# Changing a minibinder against a Campylobacter ureolyticus lipocalin-domain protein

The target is a lipocalin/cytosolic fatty-acid binding domain-containing protein from Campylobacter ureolyticus.

Target sequence, possibly one domain of the protein: MKSIFTFLKNRGLLVCFTALILLSGCNNANLTTPKRVIKGDFDIYKFSGTWYEIASMNDANLTNSTINFSVYNNEIKVIKSSTTKDNKVVKDEYKARFGLDDNKSMIEISKFGLVYEPLYIVKIDAYKYALIYGKDHKKLYILSRTKQIPALIEAIYLENAKKDGYNVEDIKWINQK

Starting minibinder sequence: QPRRRLTFLEYAELFLDYYMDGGDRDGDPEGMELFDELVDGDVDPDPDSPANQALFERLRRVLKRLAAAAA

Predicted structure:
Amino acid sequence: MKSIFTFLKNRGLLVCFTALILLSGCNNANLTTPKRVIKGDFDIYKFSGTWYEIASMNDANLTNSTINFSVYNNEIKVIKSSTTKDNKVVKDEYKARFGLDDNKSMIEISKFGLVYEPLYIVKIDAYKYALIYGKDHKKLYILSRTKQIPALIEAIYLENAKKDGYNVEDIKWINQK
Amino acid sequence: QPRRRLTFLEYAELFLDYYMDGGDRDGDPEGMELFDELVDGDVDPDPDSPANQALFERLRRVLKRLAAAAA
């Protein structure tokens, strides 16, 4: 059963069927925005490691911001590192786990392991770029394996955020030196 | 049935999502070349950019081929 579902996903049958429906009925303007990454399609090991935080909704005026996801014993450790305007490096550690939500929360994150909040992984492209939403329209991340993000990918992510109700003017672009 | 016109950005997103959701890459060298170009290339996001016309036609052709193969 598991390998059959993995085989179908890897052959692109589900995606191709979705594309077929969209192409066949697109005149009715019922084309949906791409679905959030569902738990079954998400590979935490490919997602793990260090990401540059290219953009987020953070007012701290940070630079050189990174987020590291490490998987150990079915738990996820998250370390956020950034440089303040005073040139001090700040590191914050969080606990994370796979979400228990339906298909809308891939990861839950907590500072101390007591209260968990969702991180919705909305887009992953080549496991090089990611768009992540928080529980409300006050938290968003654009992550990249490189210090810059291609203009095409950035435009797709901003359009998705706008369509999903984010005020894109509140997004802070973080300088990565 | 007439199709709603999709912008270049919408076609690119649909195509990128196809391969992220487990599209079969082994038998599709044209699709994989296009995927790498969109992910790693210096592509103008403006749907009306003349620099994108050839790329846009490749996107449309590949997506039509994938749709026909799934039928």

Every structure and effect on binding described here comes from computation rather than experiment.

## Trial 1: Tyr18Phe

What happens when Tyr18, in the binder's first helix, becomes phenylalanine? The predicted effect is neutral, and the parent sequence stays. Tyrosine rests against target Cys16, whereas the ring without its hydroxyl finds no lasting partner. The binder shifts and its Asp21 gains a salt bridge to target Arg36, which may offset the loss.

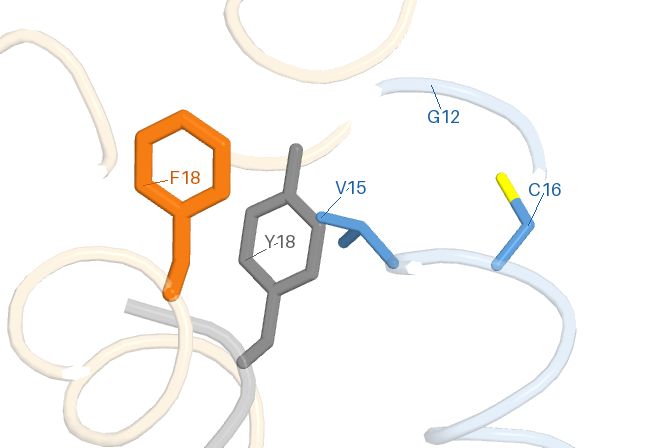
Tyr18Phe is shown with the old side chain in gray, the new one in orange, and target Gly12, Val15 and Cys16 in blue. In every panel, a dashed line is a polar contact in that particular model; the text goes by what most predictions agree on, which may be fewer bonds.

## Trial 2: Ala70Ile

Does isoleucine in place of Ala70, near the end of the binder's third helix, make a difference? The calculation shows little preference, so alanine stays. Although the binder moves, neither side chain keeps in touch with the target, and the added hydrophobic surface appears to go unused.

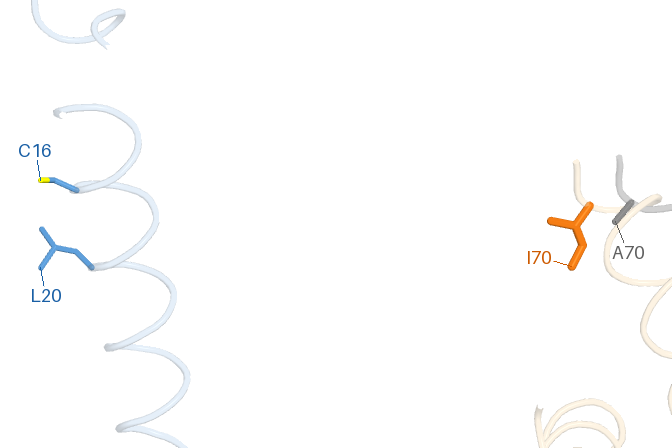
Ala70Ile is shown with target Cys16 and Leu20.

## Trial 3: Leu9Glu

How does glutamate fare in place of Leu9 in the binder's first helix? It is expected to hurt badly and is dropped. Leucine lies against Ala155 in a target helix, but the variant cannot be placed reliably on the target. A likely reason is the cost of burying a charge beside a nonpolar methyl group.

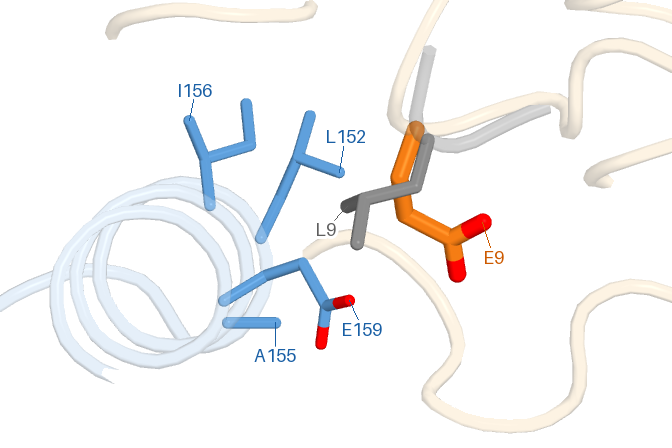
Leu9Glu is overlaid on the parent's pose, with target Leu152, Ala155, Ile156 and Glu159.

## Trial 4: Ala70Val

What about valine in place of binder Ala70? The predicted effect is negligible, and the parent sequence stands. Unlike alanine, valine meets target Phe7 and Leu13. The shifted pose also brings binder Arg4 near target Lys163, and repulsion between these positive charges may cancel any benefit.

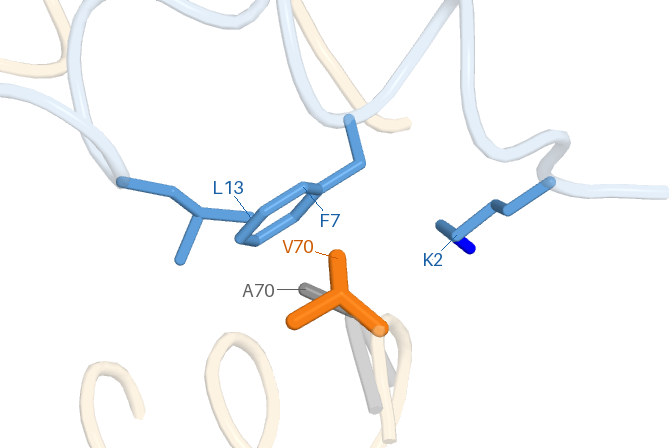
Ala70Val is shown with target Lys2, Phe7 and Leu13, with the old binder laid onto the new pose.

## Trial 5: Gly23Arg

What follows when Gly23, in the loop after the binder's first helix, becomes arginine? The calculation favors the change, and it enters the parent sequence. Glycine only grazes target Gly12. Arginine sits near target Lys46, another positive charge, so its own contact does not explain the gain.

The benefit may come from the accompanying shift in pose. Binder Met20 forms a hydrogen bond with target Ala126, backbone to backbone, and binder Asp21 forms a salt bridge with Lys46. These may outweigh binder Arg4 approaching target Lys163 and binder Pro45 leaving target Leu152.

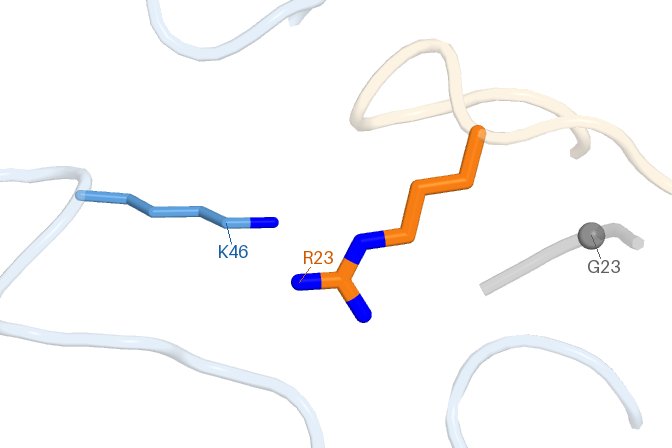
Gly23Arg is shown with target Lys46, with the old binder laid onto the new pose.

## Trial 6: Ala67Phe

How does the binder respond to phenylalanine in place of Ala67 in its third helix? The predicted effect is negative, so alanine remains. Its methyl group sits against target Leu20, while the ring makes no consistent contact. The binder moves and its Asp21 loses the salt bridge to target Lys46, suggesting that the extra bulk disturbs the fit.

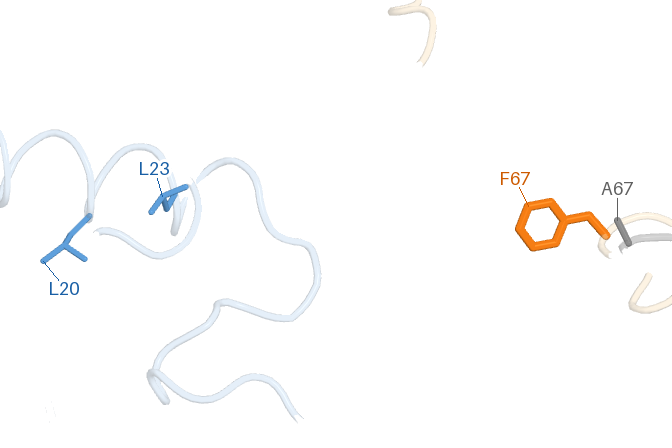
Ala67Phe is shown with target Leu20 and Leu23.

## Trial 7: Phe35Tyr

Does it matter if Phe35, in the binder's second helix, becomes tyrosine? The prediction hardly moves, and the change is not kept. Both rings lie against Ala126 in a target loop, and the new hydroxyl adds a hydrogen bond to that residue's backbone. In this shifted pose, the bond may only repay the cost of taking the hydroxyl out of water.

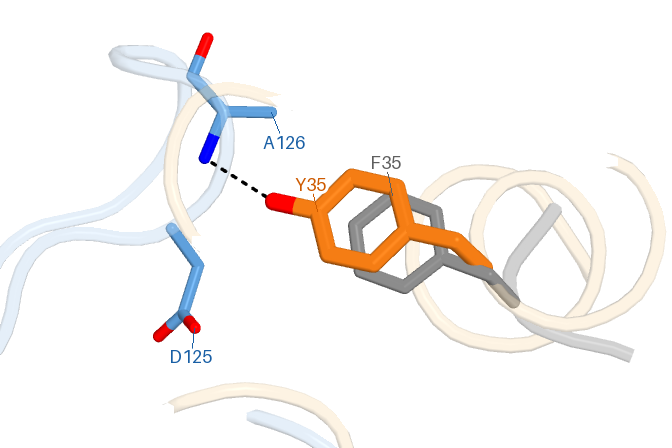
Phe35Tyr is shown with target Asp125 and Ala126.

## Trial 8: Ala67Ile

What does isoleucine do in place of binder Ala67? It is disfavored by the calculation and set aside. The contact with target Leu20 disappears without a replacement. As the pose shifts, binder Met20 loses its backbone bond to target Ala126, and binder Asp21 parts from target Lys46 and Tyr127. Branched and aromatic replacements fare alike here, which points to size as the problem.

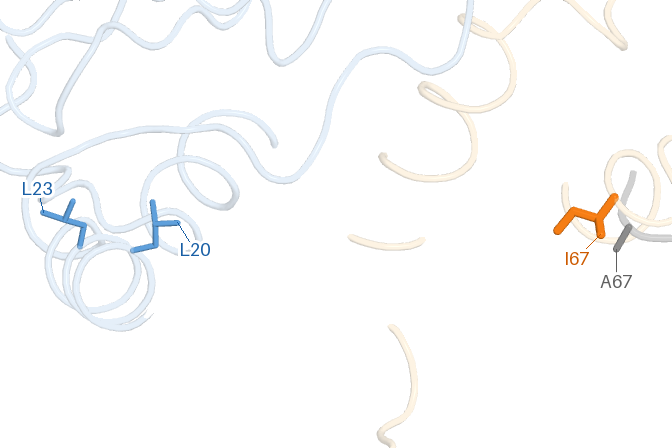
Ala67Ile is shown with target Leu20 and Leu23.

## Trial 9: Asp17Pro, Asp40Glu and Pro45Val

What comes of combining Asp17Pro in the binder's first helix, Asp40Glu in its second and Pro45Val in the following loop? The predicted effect is strongly negative, and none is kept. In the parent, Asp17 and Asp40 form salt bridges with target Lys123 and Lys128, respectively, while Pro45 rests on target Ala151 and Ala155.

The variant has no dependable placement on the target. Proline is a plausible cause, since it removes a charge and tends to break helices, but this trial cannot separate the three changes.

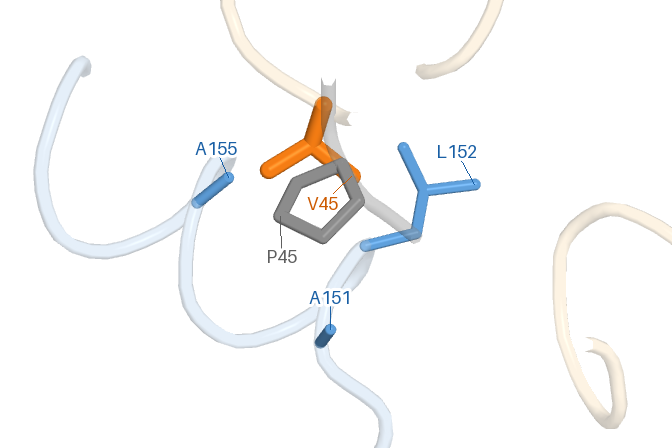
Pro45Val is shown with target Ala151, Leu152 and Ala155.

## Trial 10: Tyr18Phe

How does Tyr18Phe fare now that the binder carries Arg23? It is expected to hurt, so tyrosine stays. Phenylalanine keeps the contact with target Cys16 and adds target Gly12 and Leu13 as the binder shifts. These contacts do not explain the decline. The same change is neutral in the starting design, so its effect appears to depend on the surrounding sequence.

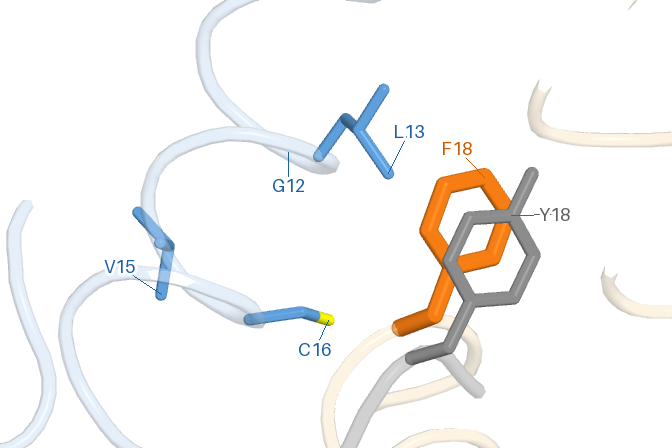
Tyr18Phe is shown with target Gly12, Leu13, Val15 and Cys16.

## Trial 11: Glu13Asp, Val39Ile and Pro45Ala

What is the joint effect of Glu13Asp in the binder's first helix, Val39Ile in its second and Pro45Ala in the following loop? Together they are expected to help, and all three join the parent sequence.

The shorter Asp13 retains the salt bridge to target Lys123, the hydrogen bond to Asn160 and the contact with Ile156. Ile39 keeps valine's contact with target Ala126 and its backbone hydrogen bond to Tyr129, while its larger side chain also presses against Asp125 and Tyr129. Ala45 only brushes the target helix on which proline rested.

Elsewhere, binder Leu16 meets target Asp125, and binder Arg23 forms a salt bridge with target Asp41. Target Leu152 gains a backbone hydrogen bond with binder Val43 but loses touch with binder Leu38. The overall fit may be closer, though no single change can be credited.

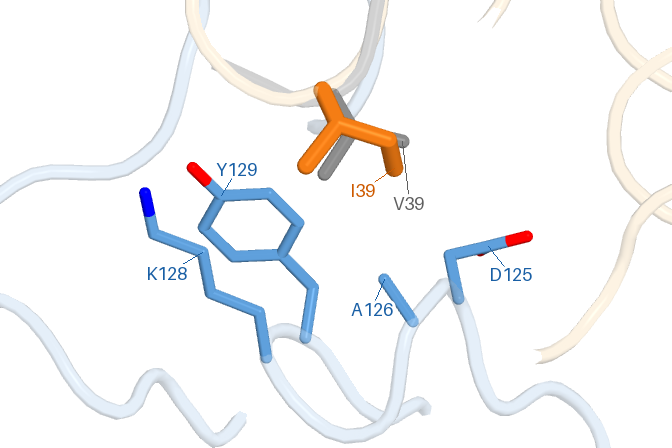
Val39Ile is shown with target Asp125, Ala126, Lys128 and Tyr129, with the old binder laid onto the new pose.

## Trial 12: Arg23Tyr

What if the binder's loop residue Arg23 becomes tyrosine? The calculation strongly disfavors this, and arginine is retained. The uncharged ring cannot replace the salt bridge to target Asp41 and finds no stable contact of its own. Binder Met20 also leaves Asp41, and binder Val43 loses its backbone bond to target Leu152, so the penalty may reflect a wider rearrangement.

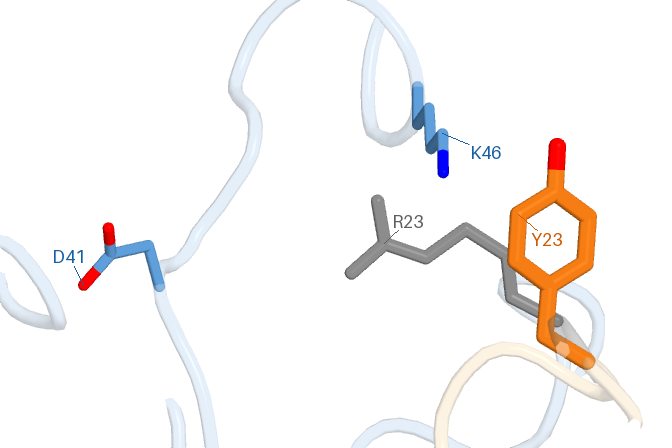
Arg23Tyr is shown with target Asp41 and Lys46.

## Trial 13: Arg25Gln

And if Arg25, in the same binder loop, becomes glutamine? Little effect is predicted, and the parent sequence stays. Neither side chain holds a contact with the target. The pose shifts and binder Arg23 loses its salt bridge to target Asp41 at no evident cost, suggesting that this bridge alone does not account for the previous trial's result.

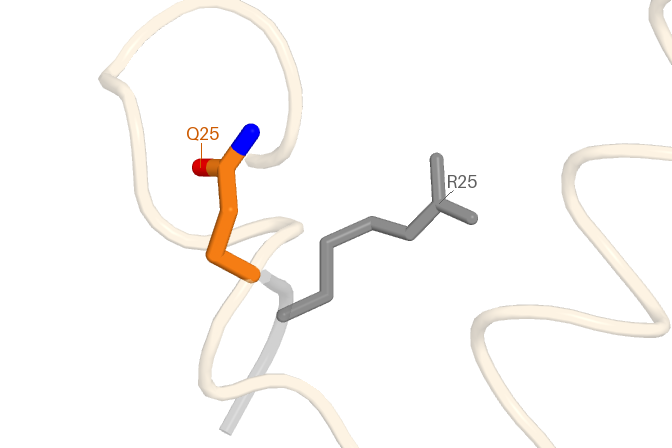
Arg25Gln is shown with no target residue close enough to draw.

## Trial 14: Leu14Ala, Met20Gly and Gly22His

How does Leu14Ala in the binder's first helix combine with Met20Gly and Gly22His in the adjoining loop? The set is expected to hurt greatly and is discarded. In the parent, Met20 lies against target Ile38 and Asp41 and bonds to the backbone of Ala126. Binder Leu14 only skims target Leu8, and Gly22 has no regular partner.

None of the replacements engages the target, and binder Arg23 loses its salt bridge. Losing methionine's packing while loosening the loop is a reasonable explanation, but the other changes may contribute.

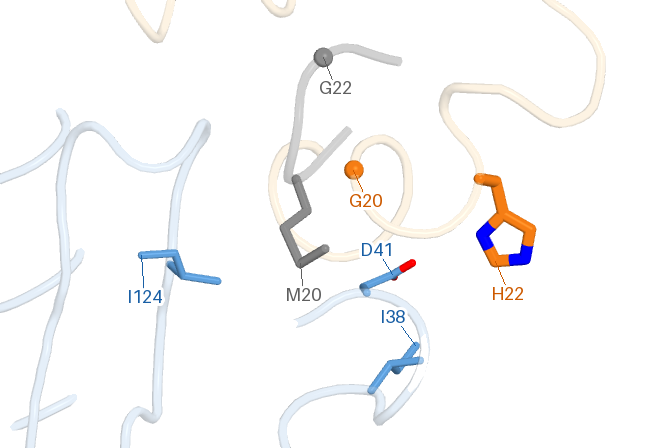
Met20Gly and Gly22His are shown with target Ile38, Asp41 and Ile124.

## Trial 15: Phe35Tyr

What does Phe35Tyr do in a binder that now has Asp13, Ile39 and Ala45? The predicted effect is positive, and the change is kept. Tyrosine preserves the ring's contact with target Ala126 and adds a hydrogen bond to its backbone. The same bond forms in the neutral trial 7, so these contacts alone do not explain the difference. Perhaps the intervening changes position the hydroxyl more favorably.

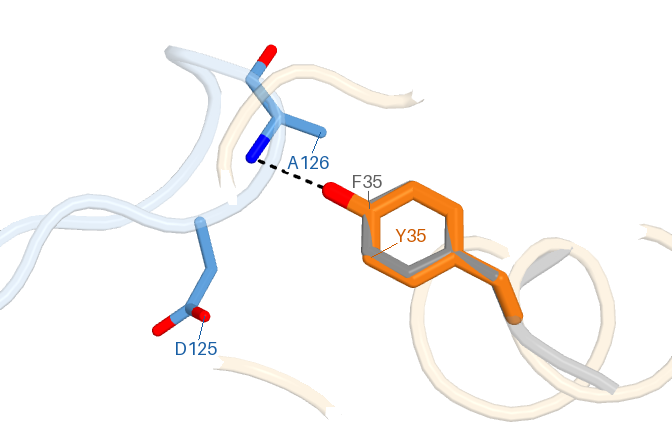
Phe35Tyr is shown with target Asp125 and Ala126, with the old binder laid onto the new pose.

## Glu13Asp, Gly23Arg, Phe35Tyr, Val39Ile and Pro45Ala together

The best design carries these five changes. The calculation favors it strongly over the start, and its interface is predicted with confidence.

Final sequence: QPRRRLTFLEYADLFLDYYMDGRDRDGDPEGMELYDELIDGDVDADPDSPANQALFERLRRVLKRLAAAAA

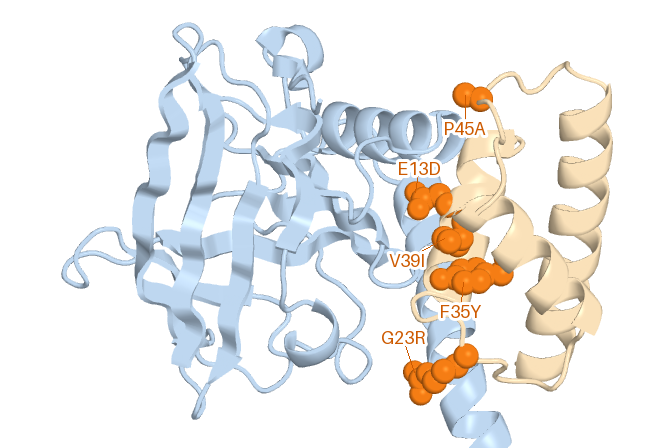
The whole final complex is shown with the target in pale blue, the binder in pale orange and the side chains that differ from the start as orange spheres.

## What this target wants from a binder

The predictions favor a binder that fits closely around the target stretch from Lys123 to Tyr129. Acidic side chains at binder positions 13 and 17 pair with target Lys123, and another at 40 pairs with Lys128. Binder Leu16, Met20, Tyr35 and Ile39 supply hydrophobic packing, while Met20, Tyr35 and Ile39 also make hydrogen bonds to this stretch.

On the target helix that includes Leu152 and Ala155, the favored design places nonpolar Phe8, Leu9 and Val43, with binder Glu10 meeting target Lys163. Arginine is the preferred residue of those tried at binder position 23, near target Asp41. Many of the other contacts are never tested individually.

The predictions argue against a negative charge at binder position 9, bulky side chains at 67, tyrosine at 23 and, once Arg23 is present, phenylalanine at 18. Proline at 17 and glycine at 20 are also suspect, though each is tried only alongside other changes. An extra contact does not guarantee a predicted gain, and a neutral change can be worth retesting once the sequence around it has changed.